Target, a helix-turn-helix domain protein from Pseudoalteromonas: MGEYDKRFTGDDLRRMRKVAGKTTSEMARLAGVERGTYENYEKGVSKFPYEYFEIWCDACGVNLTPLRDQIKALREKIDDTKLWRKSPTPRSDKQTKTGKGDSEV

Starting design, a 77-residue minibinder: SNSDARNTVFIVLTYMDRILEVPGPEQERLARKVWEKARAFLEDELRKNPGNKEVEKSYRQAEKIFQDALAEIRRQQ

Predicted structure:
Amino acid sequence: MGEYDKRFTGDDLRRMRKVAGKTTSEMARLAGVERGTYENYEKGVSKFPYEYFEIWCDACGVNLTPLRDQIKALREKIDDTKLWRKSPTPRSDKQTKTGKGDSEV
Amino acid sequence: SNSDARNTVFIVLTYMDRILEVPGPEQERLARKVWEKARAFLEDELRKNPGNKEVEKSYRQAEKIFQDALAEIRRQQ
Repeated sequence: MGEYDKRFTGDDLRRMRKVAGKTTSEMARLAGVERGTYENYEKGVSKFPYEYFEIWCDACGVNLTPLRDQIKALREKIDDTKLWRKSPTPRSDKQTKTGKGDSEV
Repeated sequence: SNSDARNTVFIVLTYMDRILEVPGPEQERLARKVWEKARAFLEDELRKNPGNKEVEKSYRQAEKIFQDALAEIRRQQ
């Protein structure tokens, strides 16, 4: 249960773009959508298809395969319980299954 | 690798954003712990690949993210 099970969010998308130094226009072109549509994805107004997220990760140089394990390894070395205690997705950062998930980052 | 270094920058940015969202006396300690782990990883990557410009860029990005977060934490206090 300490598994980091959060689905990636619009905030994660925005951070990935900023790390790569890309504009919202560039990200929109990569997925073949209008800029406003991309901006709504970053704001969480609409959910993005996972196929687009893979395209964006590839273009931004973020490798999804090891990413969750890298986050999990960091969480084991720091006490971040207080950070995630109050923002469980809908109900919790880690409780029983049904989660969803946020949390981490 | 270059992608491991970039993943590290993404992780640092994610944690600093969250630390800033949860005000409290532990913010600076947590930010420093995250940065210490990230820095140790990035320094190890540079030792393995001396002169790797992409890893150097990742190191500078992570450091800037940490310093900006630290400044904001101190401004909140």

The site combined a helical stretch of the target, carrying charged R14 and R15 beside nonpolar M16 and V19, with a hydrophobic surface formed by L67, I71, L74, I78, L83 and W84. Target Q70 and the loop backbone at N63 offered hydrogen bonds. The binder lay across this site mainly through its first helix.

All structures and outcomes here are computed predictions, untested by experiment. Each round was compared with the parent, the best design up to that point.

## Round 1: L13F, D17N, I19Y

The predicted binding outlook for L13F, D17N and I19Y was strongly negative. In the parent, binder L13 touched target R15, D17 formed salt bridges with target R14 and R15, and I19 met target L83. Removing the charge or crowding the nonpolar positions may have been responsible, but the variant could not be placed reliably.

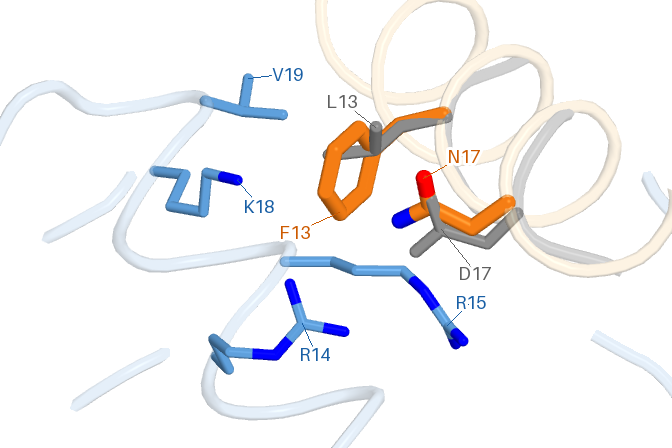
L13F and D17N overlaid on the parent's pose near target R14, R15 and V19, with old side chains gray, new ones orange and target residues blue. Dashes in these pictures mark polar contacts in a single prediction; some don't hold up in repeat predictions, and the text doesn't count them.

## Round 2: N7Y, R18V, Q61F

Given N7Y, R18V and Q61F, the variant was expected to bind far less well than the parent. The original residues hydrogen-bonded to the target backbone at N63, L83 and V19, respectively, and N7 also bonded to target Q70. Valine and phenylalanine side chains cannot make such bonds, and tyrosine is much longer than asparagine. No dependable pose emerged to separate these effects.

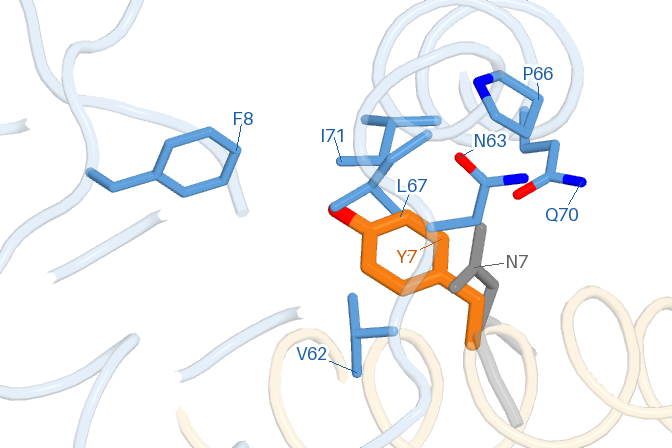
N7Y overlaid on the parent's pose near target N63, L67 and Q70.

## Round 3: I19A

On this prediction, I19A would make binding much weaker. Binder I19 had rested against target L83, whereas alanine made no lasting contact, and binder Y15 also lost its packing on target D80. A methyl group was probably too small to fill this hydrophobic corner.

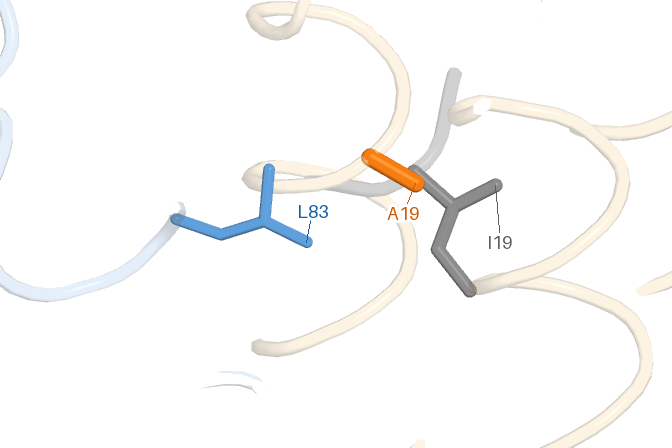
I19A beside target L83.

## Round 4: R18V

R18V alone seemed to hurt modelled binding severely. Valine still touched target L83 and W84 but gave up arginine's hydrogen bond to the L83 backbone. Binder Y15 lost packing against target D80 and L83, although binder F10 gained target F8. Arginine's reach and polar tip may have helped hold this end of the interface together.

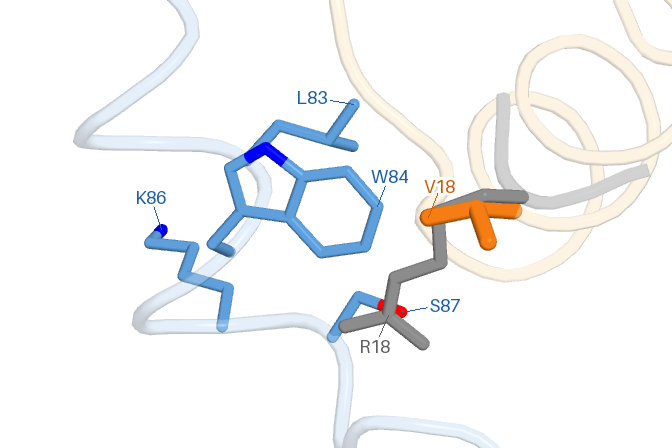
R18V beside target L83 and W84.

## Round 5: V9A, R18F, V22N

With V9A, R18F and V22N, the computed outlook for binding was much poorer. Binder V9 had covered target V19, while R18 and V22 both met target L83. The variant's placement was uncertain, so the cause remained open, though the loss of arginine fitted round 4.

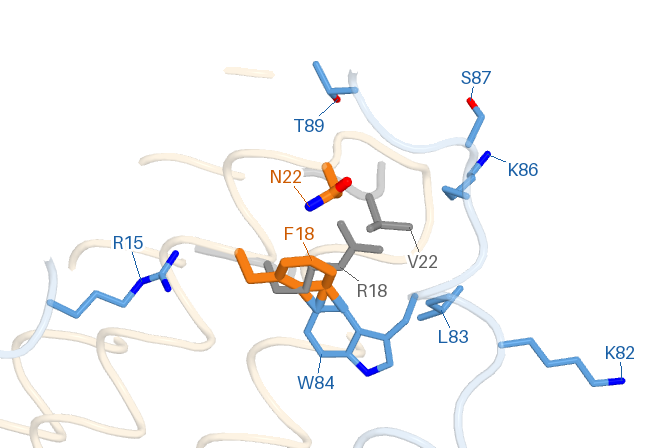
R18F and V22N near target K82, L83 and W84.

## Round 6: R6Y

The R6Y variant was expected to fall short of the parent in binding. Arginine had lain against target V19 and G61. Tyrosine kept these, added target M16, A20, C60 and V62, and hydrogen-bonded to the M16 backbone. The contacts did not explain the decline: a larger footprint was no guarantee of improvement.

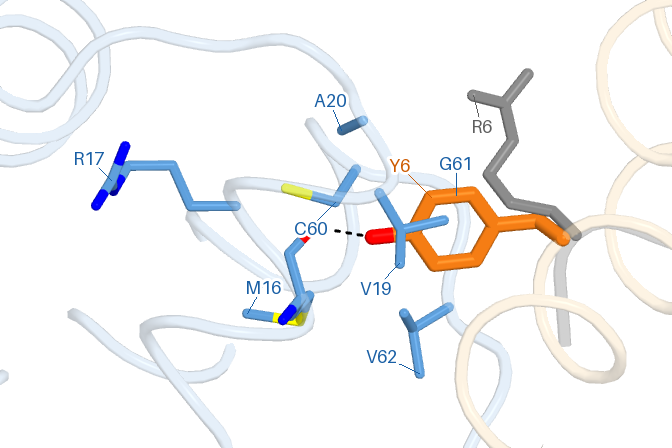
R6Y among target M16, V19, A20 and G61.

## Round 7: S58D

S58D was predicted to strengthen binding and was carried forward. Neither serine nor aspartate at this third-helix position made sustained contact with the target, and binder D4 lost a hydrogen bond to target Q70. The interface thus offered no explanation, though an effect on the binder's fold or overall charge was possible.

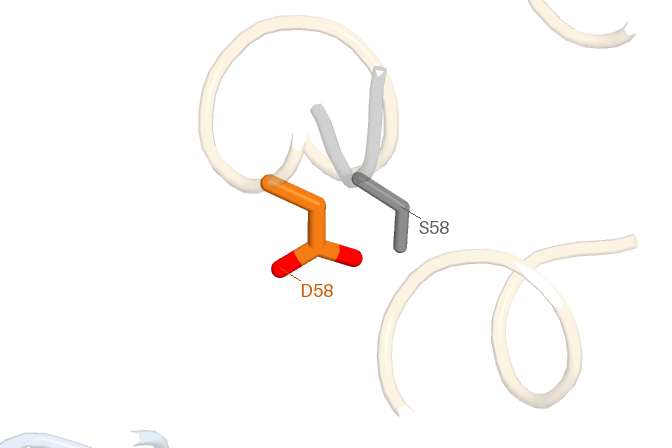
S58D, with no target residue close enough to be drawn.

## Round 8: Y15H, R18Y, E72R

Y15H, R18Y and E72R together appeared very damaging to predicted binding. Binder Y15 had spanned target L74, I78, D80, L83 and W84, R18 had bonded to the target backbone at L83 and R85, and binder E72 had no regular partner. The smaller, more polar histidine and the missing R18 were plausible causes, but the complex was too uncertain to tell.

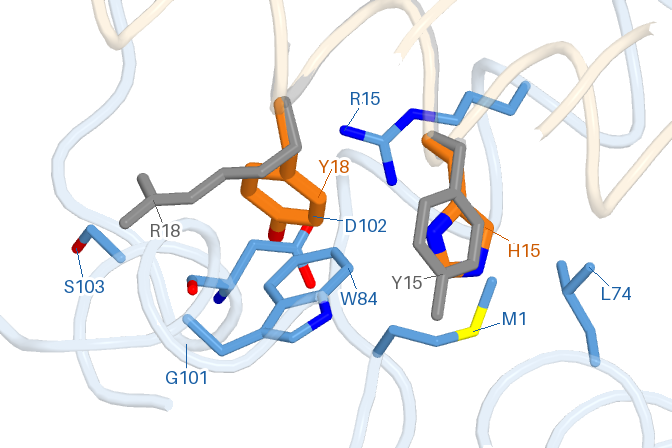
R18Y and Y15H overlaid on the parent's pose near target L74 and W84.

## Round 9: L13Y, E21K, L30V

The predicted binding outlook for L13Y, E21K and L30V was neutral, and the parent was retained. Binder Y13 kept target R15 and added V19, K21 formed a new salt bridge with target D11, and position 30 exchanged target L83 for D80. Binder Y15 meanwhile lost target I78 and L83, so gains and losses may have cancelled.

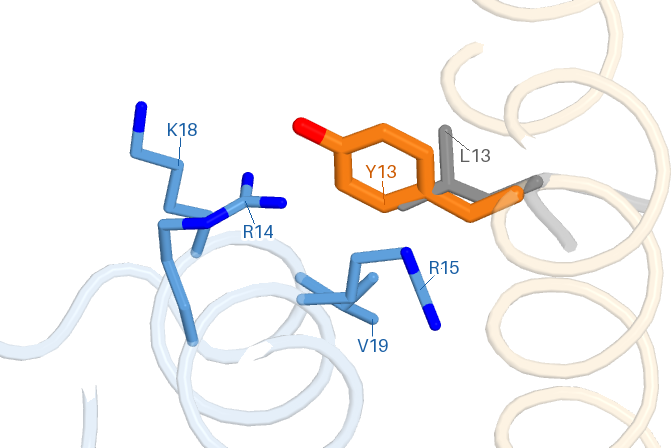
L13Y beside target R15 and V19.

## Round 10: Y15W, D17N, K33M

Given Y15W, D17N and K33M, binding was expected to fall far below the parent's. The pose shifted, and W15 lost target I78 and L83 while gaining R75. N17 made hydrogen bonds to target D11, D12 and R15 in place of salt bridges, and M33 touched target I78 as lysine had. Either the larger ring or the lost charge could have displaced the helix.

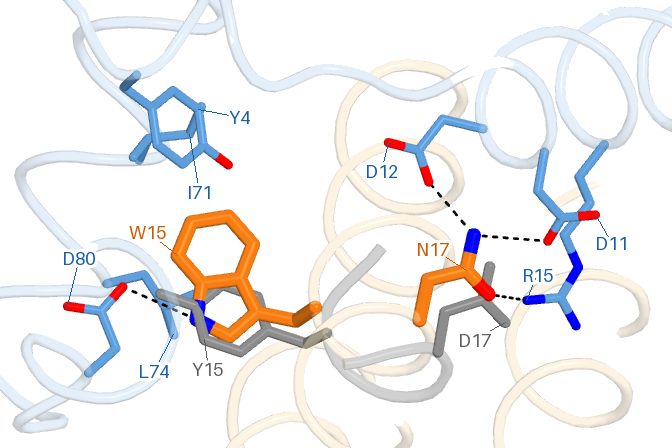
Y15W and D17N near target D11, D12, R15, L74 and D80.

## Round 11: V22N

On this prediction, V22N would leave binding about the same, and it was not kept. Asparagine contacted target L83 as valine had. This binder loop position apparently tolerated polarity, which pointed to the other substitutions as the trouble in round 5.

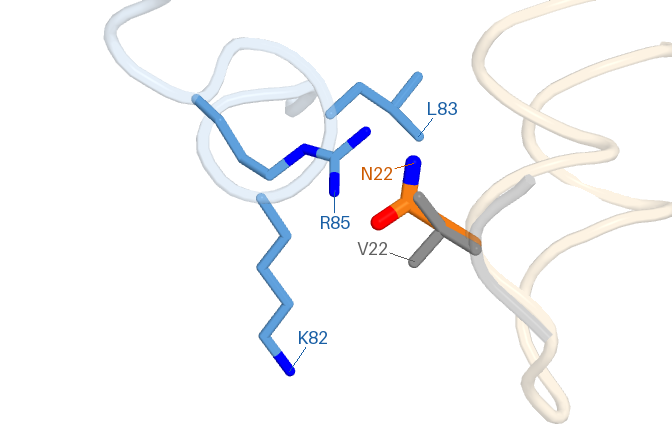
V22N beside target K82, L83 and R85.

## Round 12: L30M

L30M seemed neutral for modelled binding, leaving the parent in place. Methionine, also nonpolar, preserved this second-helix contact with target L83. Binder D17 lost its salt bridge to target R14, suggesting that this pairing was dispensable while the one with R15 remained.

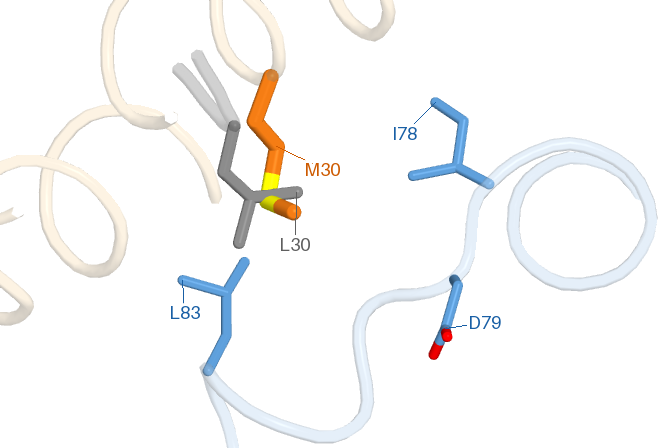
L30M near target I78 and L83.

## Round 13: V22I

For V22I, the computed binding outlook was essentially unchanged, and the substitution was not adopted. Isoleucine lay against target L83 like valine, and its extra carbon found no new partner.

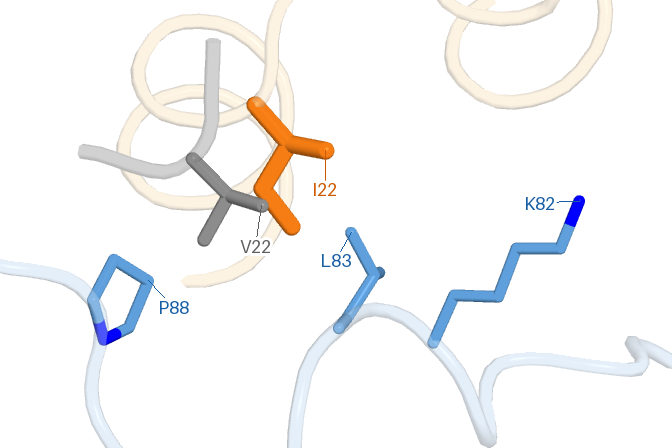
V22I beside target K82 and L83.

## Round 14: D4I, I11L, Y15F

With D4I, I11L and Y15F, the variant was expected to surpass the parent in binding, and all three were carried forward. I4 packed against target P66 and Q70 while retaining its backbone hydrogen bond to Q70. L11 added target L74 to L67, Q70 and I71. F15 gave up target L83 and D80, including the hydroxyl's hydrogen bond, but kept L74, I78 and W84 and gained R75.

Better nonpolar coverage of the target helix plausibly outweighed those losses and that of binder R18's bond to target L83. No single substitution could be credited.

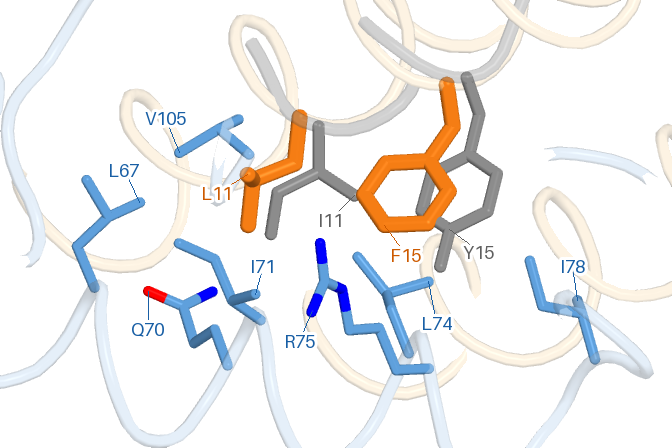
Y15F and I11L near target L67, I71, L74 and I78.

## Round 15: L11I

The reversal L11I was predicted to make little difference to binding, so L11 stayed. Isoleucine lost target L74, while binder R18 regained its bond to the target L83 backbone and moved away from the like charge of target R75. Either isomer appeared to suit position 11, implying that the preceding gain came mainly from D4I, Y15F or both.

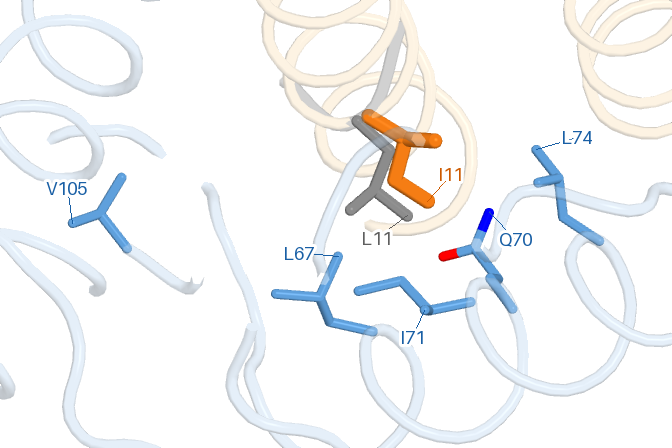
L11I among target L67, Q70, I71 and L74.

## Round 16: T8I, F15Q, E21I

T8I, F15Q and E21I seemed to hurt predicted binding. Position 8 traded a hydrogen bond to target Q70 for packing on Q70 and L74, and position 21 remained unengaged. Q15 retained only target R75, and the pose shifted. Loss of the ring that had covered target L74, I78 and W84 was a likely contributor, though it was not isolated.

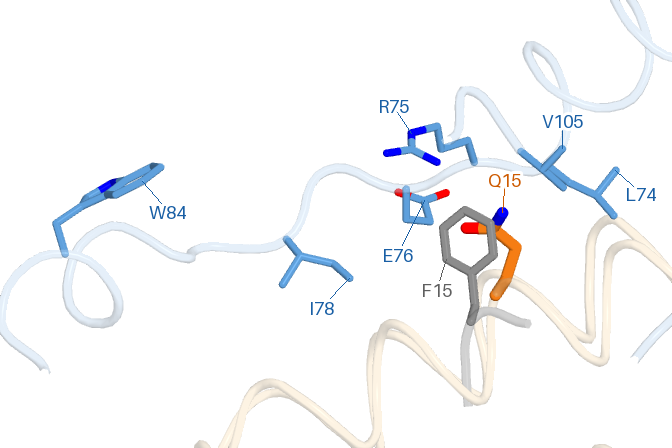
F15Q near target L74, R75, I78 and W84.

## Round 17: N7H, L11F, I19T

The modelled binding outlook for N7H, L11F and I19T was sharply negative, and no trustworthy pose was found. Histidine may have disrupted N7's hydrogen bonds, and phenylalanine may have crowded target L67 and I71. Threonine offered target L83 less nonpolar surface, recalling round 3.

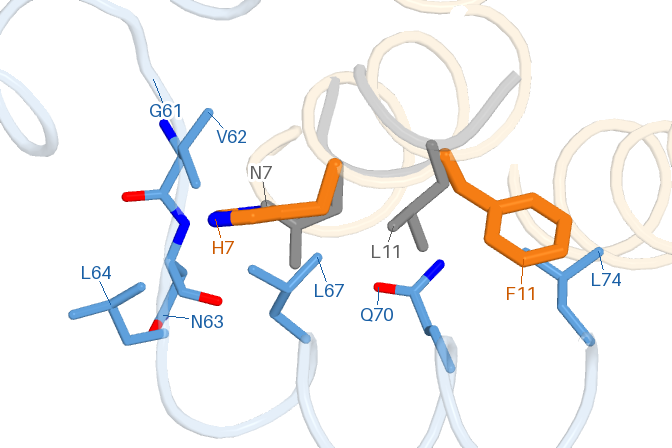
N7H and L11F overlaid on the parent's pose near target N63, L67 and Q70.

## Round 18: L11F, E26I, L30D

Given L11F, E26I and L30D, the variant was expected to bind far more weakly. It again put a ring at position 11 and placed a charge where binder L30 had met hydrophobic target L83; binder E26 had made no persistent contact. Either interface change could have been costly, but the new contacts could not be resolved.

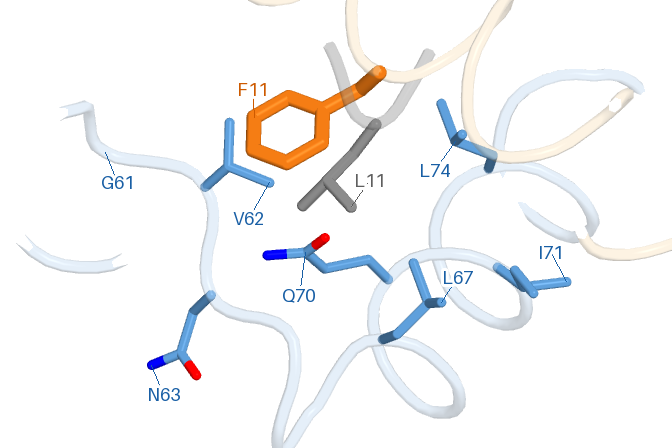
L11F near target L67, Q70, I71 and L74.

## Final design

The best design came from round 14 and carried D4I, I11L, Y15F and S58D. It was predicted to bind better than the start, with a confidently modelled interface.

Final sequence: SNSIARNTVFLVLTFMDRILEVPGPEQERLARKVWEKARAFLEDELRKNPGNKEVEKDYRQAEKIFQDALAEIRRQQ

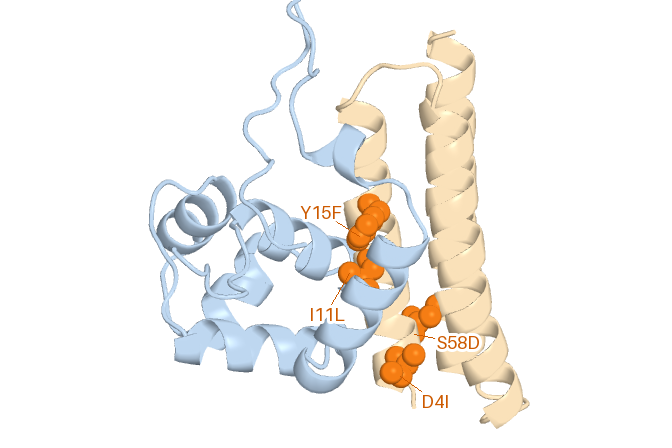
The final complex, with the target pale blue, the binder pale orange and side chains that differ from the start as orange spheres.

## What the target wants from a binder

The predictions favored a first helix with a fitted nonpolar face: leucine or isoleucine at 11 against target L67 and I71, isoleucine at 19 against target L83, and the pair I4 and F15, facing target P66 and the L74–I78–W84 patch respectively. Binder F10, never varied, bridged target M16 and L67. The favored designs also kept N7 for hydrogen bonds to target N63 and Q70, acidic D17 opposite target R15, and the long R18 beside target W84, although only R18 of these was tested alone. Away from the interface, they favored aspartate at 58.

Binder position 22 tolerated asparagine or isoleucine, and 30 accepted other nonpolar residues. The clearest changes to avoid were alanine at 19, valine at 18 and tyrosine at 6. Combined substitutions also cast doubt on neutralizing D17, rings at 7 or 11, histidine, glutamine or tryptophan at 15, and aspartate at 30.